Side-chain changes in a nanobody modelled against a DUF1249 domain

The target is a DUF1249 domain-containing protein from a Gammaproteobacteria bacterium: MQSNYQFKLLNFNHLMQLYETNYCMIIRLLREKSMNKKPTSIKFSNHTLHYEPVSESKYTSIFKLYYKYWNDSSCNGEYHIKPHLIFTLYKDAKILDVQSLSQHQKFEDSINNKIKINLSIFKWLKSIISKPYIFQ

The starting binder is a nanobody of 119 residues: QVKLQESGGGLVQPGESLTLSCAVSVRISSILDLGWYRQAPGKQREMVASIAFIGLIEYLDSVKGRFTVSRDNTKNTVKLQMNSLKPEDTAIYYCNAFIYRGDRFGNYWGQGTQVTVSS

Structure prediction before any mutation:
């Protein structure tokens, strides 16, 4: 009983650390790129980063953040959008939450799956903040 | 001032092993992501192995089962144990740390250490 309870608390603490770290990263990103109240986009060499605010309140911001890239293999010239996520910034708790908008990706409630998702968000935000290149 | 210092590179035969080490001038607990990248001549730099702040480790698929990344919090070092080395592992290997301090994010690199696996 106690060891299993201890495992569950440890995994939950790791998830909270990811929520809090991703909050700090997103706050920095939004400030540095002047992404606050209006849709904003930033062009990279082969894709565009898009910020799309959805709602804003005193304690909560809801927004989308995604890449839009052009697939040259498509004769119809279709854009591809990744990821299909919605973000909730809880300003009082200082955490960032994320949910899937995709009907093909069911949202599991397991702590391990939430950790995997939020670690992927961390790595993605790191790549945006760090600019994805090459030693200068 | 954050400093990363790699060591342990060299010339080896196929199938041999090397251990790379990186000394980090800040506490590892301040580091959000810590690991190893490599760059072969004419290629883009690629992630080889990393340890995130929650303890989860990622590996490049081609090195899984052969390479092991670990950290020593008492010595502020990260190590890459490279077993069963192949000529395609020949590259400059770089230590990388992603750090959050004083409301700033920083991405830091070492100078690199050469690993050459002869044919």
């Amino acid at each position: 009983m106690q060891s299993n309870y201890q495992f569950k608390l440890l995994n939950f603490n790791h998830l909270m650390q990811l929520y809090e770290t991703n909050y700090c990263m997103i706050i920095r990103l939004l400030r540095e790129k002047s992404m606050n109240k209006k849709p904003t986009s930033i062009k990279f060499s082969n894709h565009t980063l898009h910020y799309e605010p959805v709602s804003e309140s005193k304690y909560t911001s809801i927004f989308k953040l995604y890449y839009k890239y052009w697939n040259d293999s498509s004769c119809n010239g279709e854009y591809h959008i990744k990821p299909h996520l919605i973000f909730t910034l809880y300003k009082d708790a200082k955490i960032l939450d994320v949910q899937s908008l995709s009907q093909h990706q069911k949202f599991e409630d397991s702590i391990n799956n939430k950790i995997k998702i939020n670690l992927s968000i961390f790595k993605w935000l790191k790549s945006i903040i760090s600019k994805p290149y090459i030693f200068q | 001032q954050v400093k990363l210092q790699e060591s342990g590179g060299g010339l080896v035969q196929p199938g041999e092993s090397l251990t790379l080490s990186c000394a980090v001038s800040v506490r590892i607990s301040s580091i959000l992501d810590l690991g190893w990248y490599r760059q072969a001549p004419g290629k883009q730099r690629e992630m080889v192995a990393s340890i995130a702040f929650i303890g989860l480790i990622e590996y490049l698929d081609s090195v899984k089962g052969r390479f092991t990344v670990s950290r020593d919090n008492t010595k502020n070092t990260v190590k890459l144990q490279m077993n069963s080395l192949k000529p395609e592992d020949t590259a400059i290997y770089y230590c990388n740390a992603f750090i959050y301090r004083g409301d700033r994010f920083g991405n830091y690199w070492g100078q690199g250490t050469q690993v050459t696996v002869s044919s």

The site is mostly helical. One stretch of the target contributes His14, Gln17, Leu18, Thr21, Cys24, Met25 and Arg28, and another contributes Leu119, Phe122, Lys123, Lys126 and Ser130. It therefore mixes nonpolar side chains with positive charges, and the nanobody meets it with all three CDR loops. Numbering runs sequentially along each chain and follows no antibody scheme.

Every structure and every effect on binding described here is computed, and none is measured. Each mutant is built on the baseline, the best design up to that point, and is compared with it. Changes are carried forward only when the mutant ranks higher. The changed residues are always the binder's.

1. Changing isoleucine 57 to leucine, in CDR2, gives a mutant that ranks worse. Ile57 has no steady contact with the target, yet with leucine the complex can no longer be modelled with confidence. The contacts do not explain this, though moving the side chain's branch point may alter how the loop sits.

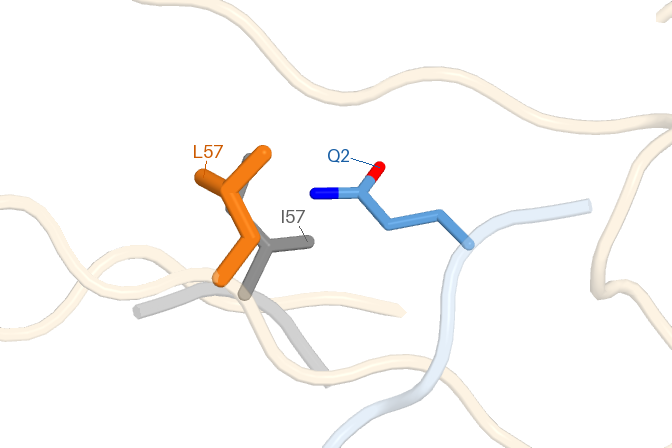
Isoleucine 57 to leucine near target Gln2, with the old side chain gray, the new one orange and target residues blue, as in all the close-ups. Dashes in these pictures mark polar contacts in a single prediction; only those that persist from model to model count as bonds in the text.

2. Aspartate 33 to glutamate in CDR1, together with isoleucine 99 to leucine in CDR3, is predicted to bind better. Asp33 packs against the target's Phe122 and Lys126 and forms salt bridges with Lys123 and Lys126. Glu33, one carbon longer, keeps the salt bridges without the packing, while position 99 has no steady contact in either form. Elsewhere, binder Asp103 gains a salt bridge to target Arg28, binder Ser50 loses its hydrogen bond to Lys123, and binder Asn107 comes away from Ser130. The longer acid may reach the lysines more comfortably, but neither change can be credited alone. Both enter the baseline.

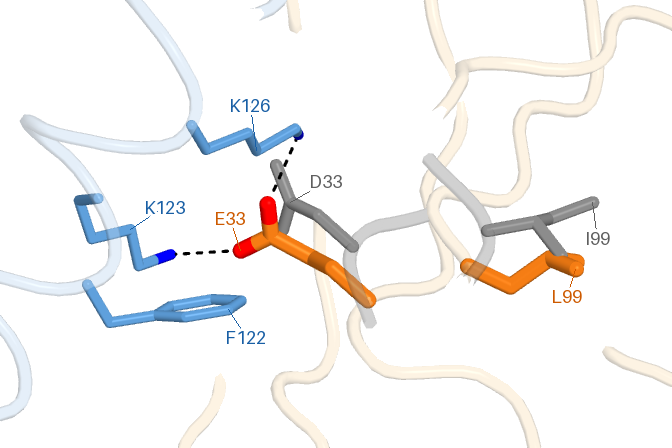
Aspartate 33 to glutamate and isoleucine 99 to leucine, with target Phe122, Lys123 and Lys126.

3. With glutamate 33 changed to lysine, predicted affinity is far lower. The acid that paired with the target's Lys123 and Lys126 becomes another positive charge, and no reliable binding mode emerges. Lost salt bridges and repulsion between the lysines are the likely causes.

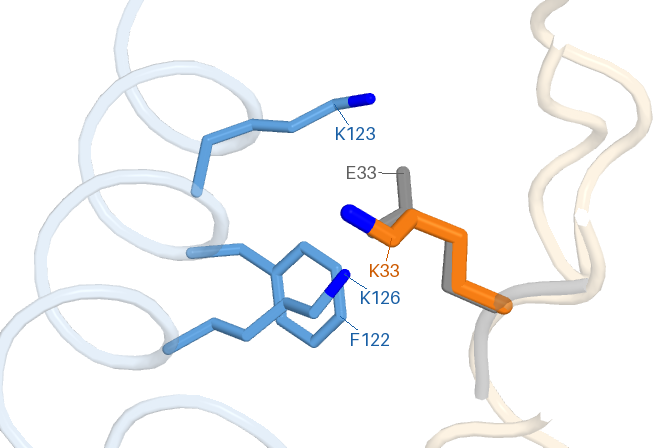
Glutamate 33 to lysine, laid onto the earlier design's pose, with target Phe122, Lys123 and Lys126.

4. Phenylalanine 53 to valine in CDR2, combined with phenylalanine 105 to leucine in CDR3, is strongly disfavored by the calculation. In the baseline, Phe53 rests on the target's Gln17, Leu18, Thr21 and Phe122, and Phe105 lies against Cys24, Met25, Arg28 and Ile129. With both rings replaced, the binder's placement becomes uncertain. The smaller side chains are still hydrophobic but probably cover these surfaces less fully. This mutant cannot show how much each change costs.

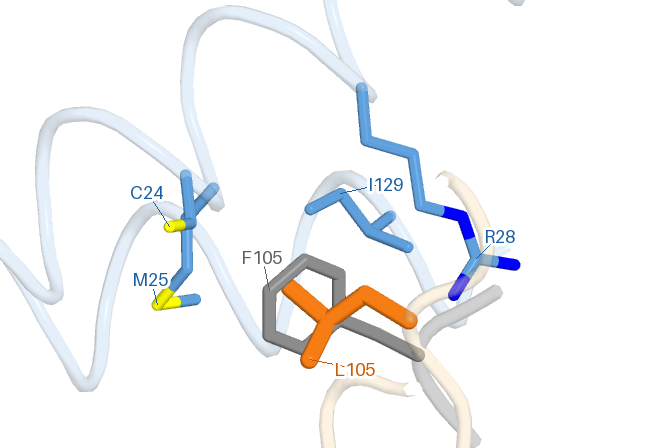
Phenylalanine 105 to leucine, with target Cys24, Met25, Arg28 and Ile129.

5. Phenylalanine 53 to isoleucine, made alone, ranks far lower. The ring's packing against target Gln17, Leu18, Thr21 and Phe122 gives way to a model with no dependable interface. Hydrophobicity is evidently not enough here, and a flat ring probably fits between these residues in a way that a shorter, branched chain cannot.

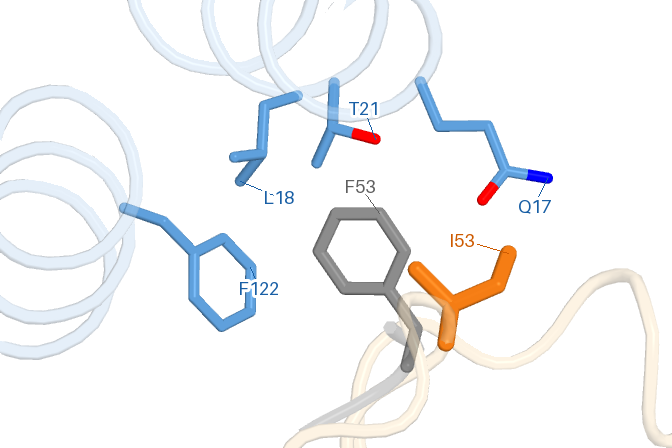
Phenylalanine 53 to isoleucine, with target Gln17, Leu18, Thr21 and Phe122.

6. The mutant carrying phenylalanine 53 to glycine and glycine 55 to tyrosine, both in CDR2, ranks worse. Gly53 only grazes target Gln17. Position 55, previously without steady contact, now lays its ring against Asn13, His14 and Gln17 and makes a backbone hydrogen bond to Gln17.

The binder also shifts on the target. Its Leu32 trades Phe122 for Met25, its Ala52 gains a backbone hydrogen bond to Gln17, and its Ile54 leaves His14. Binder Glu33 packs against Lys126 but loses the salt bridge to Lys123. The new ring may partly make up for the missing one, but the rearranged interface does not appear to match the original.

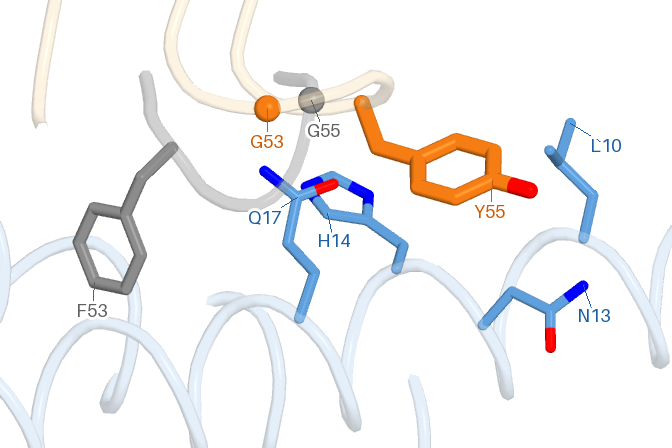
Phenylalanine 53 to glycine and glycine 55 to tyrosine, with the old binder laid onto the new pose beside target Leu10, Asn13, His14 and Gln17.

7. Phenylalanine 105 to proline is predicted to bind much worse. The ring that covered the target's Cys24, Met25, Arg28 and Ile129 is gone, and the calculation cannot settle on a trustworthy complex. Proline has little reach and also restricts the backbone, so lost packing and a distorted CDR3 could both contribute.

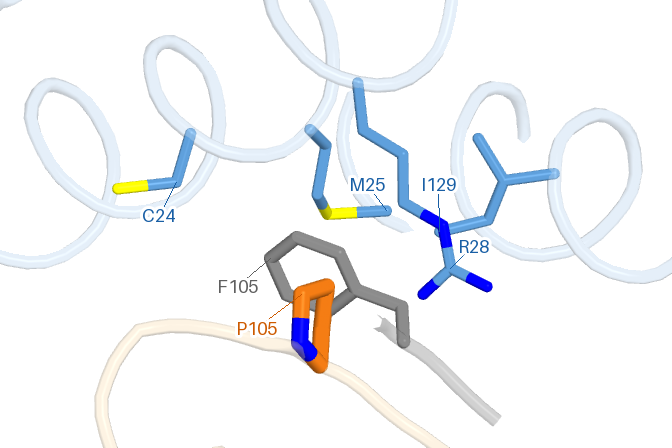
Phenylalanine 105 to proline, with target Cys24, Met25, Arg28 and Ile129.

8. When phenylalanine 105 is changed to serine, the design ranks far worse. Again the binder has no convincing placement. Serine lacks proline's backbone constraint, so the simplest reading of both results is that the target's patch around Cys24, Met25 and Ile129 needs a large nonpolar side chain over it.

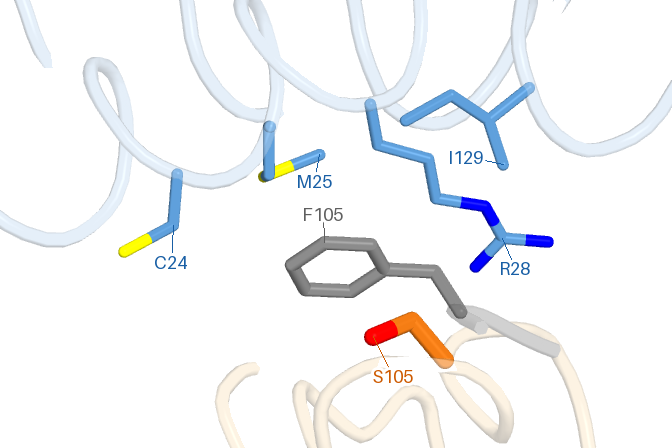
Phenylalanine 105 to serine, with target Cys24, Met25, Arg28 and Ile129.

9. Arginine 104 to lysine, in CDR3, leaves the ranking about the same. Arg104 only brushes the target's Arg28, and Lys104 has no steady contact. Elsewhere, binder Leu56 picks up packing against target Phe7. One long, positive side chain seems to serve as well as the other at this edge of the interface, and the baseline keeps arginine.

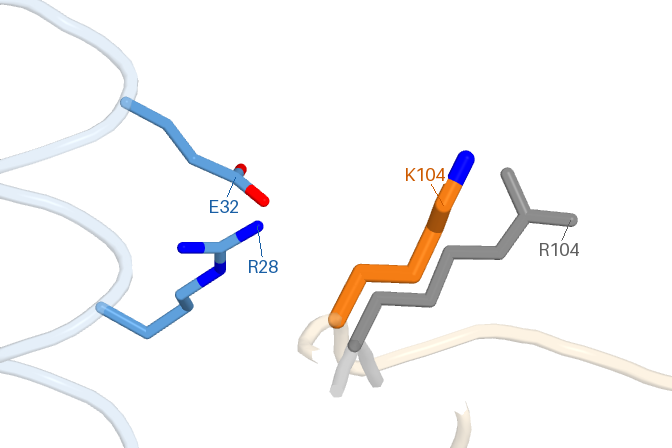
Arginine 104 to lysine, with target Arg28 and Glu32.

10. The calculation strongly disfavors isoleucine 54 to tryptophan, in CDR2. Ile54 sits against the target's His14 and Leu18, whereas the tryptophan mutant yields no credible docked arrangement. The large double ring is probably too bulky for this space, and it could also disturb the neighboring binder Phe53.

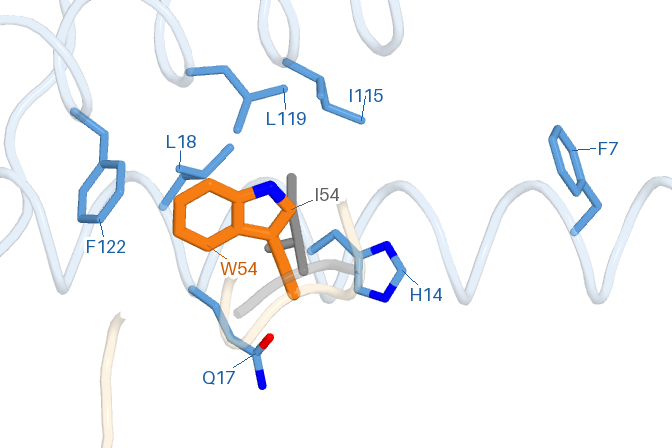
Isoleucine 54 to tryptophan, with target residues including His14, Leu18, Leu119 and Phe122.

11. Predicted affinity is much lower after changing aspartate 103 to isoleucine, in CDR3. Asp103 holds the target's Arg28 through both a salt bridge and a backbone hydrogen bond, while Ile103 makes no lasting contact. A nonpolar side chain cannot pair with arginine's charge, and the loss of the backbone bond suggests that the acid also helps position the loop.

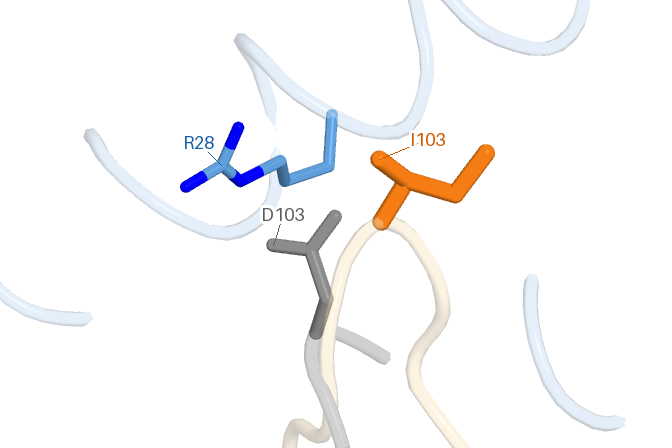
Aspartate 103 to isoleucine, with target Arg28.

12. Glycine 55 to phenylalanine ranks far lower. The new ring packs against the target's Leu10 and His14, where glycine had no steady contact, but binder Ile54 loses its hold on Leu18. Added contact at the rim may be a poor exchange for that packing. Glycine may also permit a loop shape that larger residues strain, which would fit the tyrosine mutant as well.

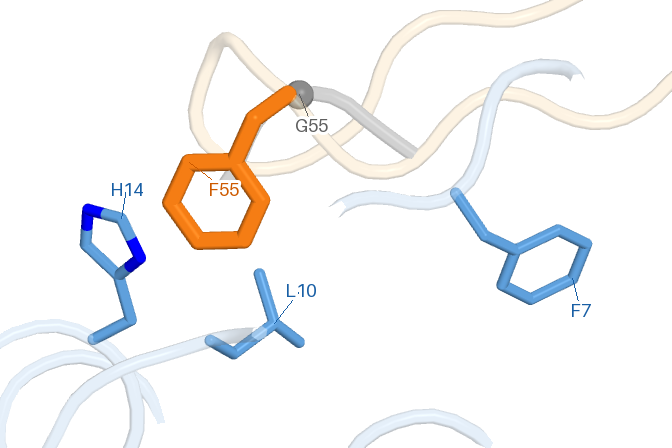
Glycine 55 to phenylalanine, with target Phe7, Leu10 and His14.

13. Changing phenylalanine 53 to tyrosine makes the predicted binding far worse. Tyr53 still lies against target Gln17 and Thr21, and it adds hydrogen bonds to Thr21 and the Gln17 backbone. However, it loses Leu18 and Phe122. The hydroxyl seems to draw the ring toward polar partners and away from the hydrophobic ones, so even a close aromatic relative does not substitute.

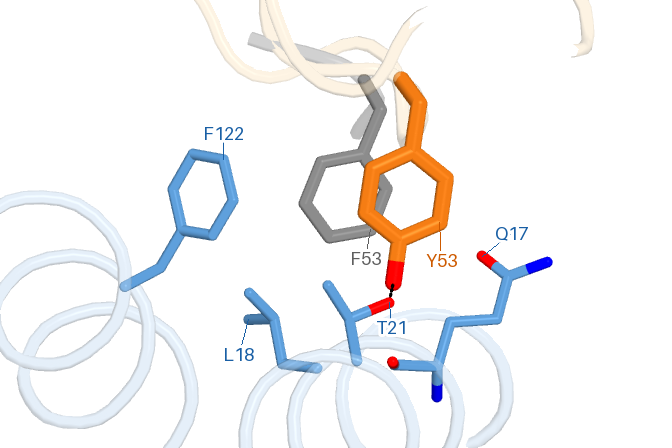
Phenylalanine 53 to tyrosine, with target Gln17, Leu18, Thr21 and Phe122.

14. Arginine 104 to phenylalanine is heavily disfavored by the calculation. Arginine's marginal contact with target Arg28 disappears and the ring finds no steady partner, which is too little to explain so large a drop. Since lysine is tolerated, the position may prefer a flexible, charged side chain that sits well in solvent.

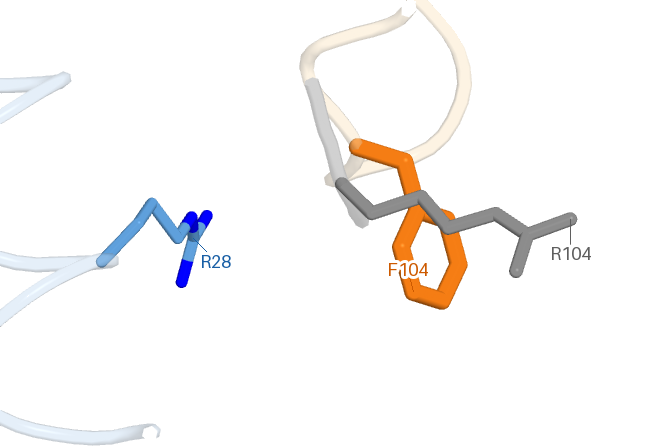
Arginine 104 to phenylalanine, with target Arg28.

15. With serine 50 changed to proline, at the start of CDR2, the mutant ranks higher. Serine and proline alike make only slight contact with the target's Lys123. The gain appears elsewhere, as binder framework residue Tyr37 forms a hydrogen bond to target Lys126. Proline may act indirectly, by stiffening the backbone or adjusting nearby packing. Pro50 joins the baseline.

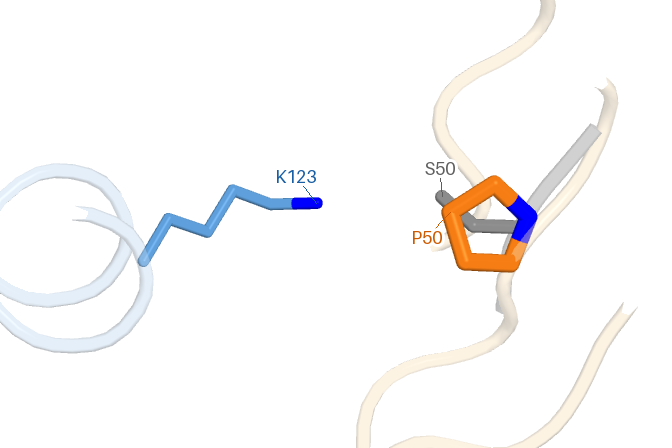
Serine 50 to proline, with target Lys123.

16. Isoleucine 54 to phenylalanine plus tyrosine 59 to arginine, both in CDR2, ranks much worse. Ile54 had packed against target His14 and Leu18, and Tyr59 had no steady contact. With both replaced, the modelled complex is unreliable. Crowding at position 54 would agree with the tryptophan result, but the new charge at 59 could also be responsible.

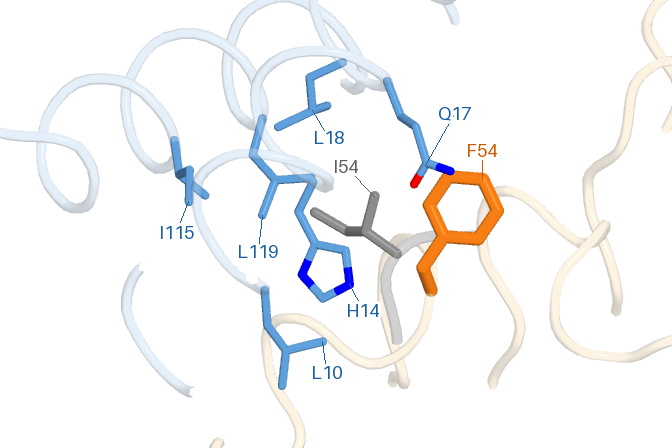
Isoleucine 54 to phenylalanine, with target residues including His14, Leu18, Ile115 and Leu119.

17. Leucine 56 to valine, in CDR2, raises the predicted affinity. Leu56 lies against the target's Leu10 and Leu119. Val56 keeps Leu119 and exchanges Leu10 for Phe7, while binder Ile54 now reaches Leu119 too. The shorter side chain may let the loop settle closer to this hydrophobic surface. Val56 is carried forward.

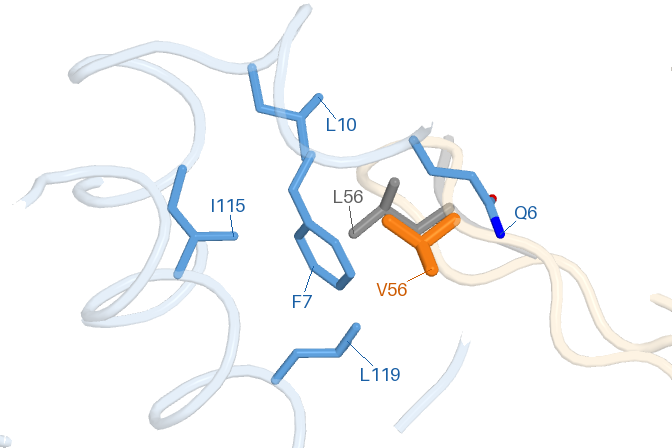
Leucine 56 to valine, with target Gln6, Phe7, Leu10, Ile115 and Leu119.

That mutant is the best design overall. It carries Glu33, Leu99, Pro50 and Val56, ranks far better than the start, and has a confidently predicted interface.

Its sequence is: QVKLQESGGGLVQPGESLTLSCAVSVRISSILELGWYRQAPGKQREMVAPIAFIGVIEYLDSVKGRFTVSRDNTKNTVKLQMNSLKPEDTAIYYCNAFLYRGDRFGNYWGQGTQVTVSS

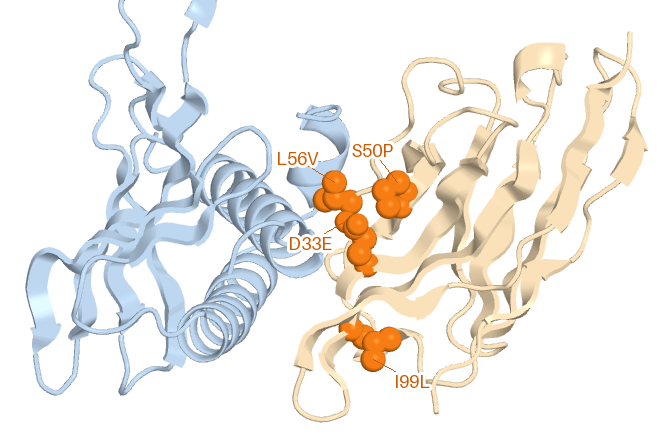
The final complex, with the target pale blue, the binder pale orange and the side chains that differ from the start as orange spheres.

For this target, the predictions favor a hydrophobic center with acidic residues around it. They favor phenylalanine at binder position 53, against target Leu18, Thr21 and Phe122, and at position 105, over Cys24, Met25, Arg28 and Ile129. Beside Phe53 they favor compact aliphatic side chains, with Ile54 on His14, Leu18 and Leu119, and Val56 on Phe7 and Leu119. Binder Leu32 and Phe98 also pack against Phe122, though neither is varied here.

The target's positive charges are best met by acids in these models: binder Glu33 for Lys123 and Lys126, and Asp103 for Arg28. Binder Glu58, also untested, pairs with Lys123. Away from the main contacts, the calculation favors proline at 50, glycine at 55, isoleucine at 57, and arginine or lysine at 104.

The changes it disfavors are smaller or more polar replacements for Phe53 and Phe105, aromatic bulk at 54, 55 or 104, a positive charge at 33, and a nonpolar residue in place of Asp103. New hydrogen bonds or packing at the rim are not predicted to pay when they come at the cost of the hydrophobic contacts around target Leu18 and Phe122.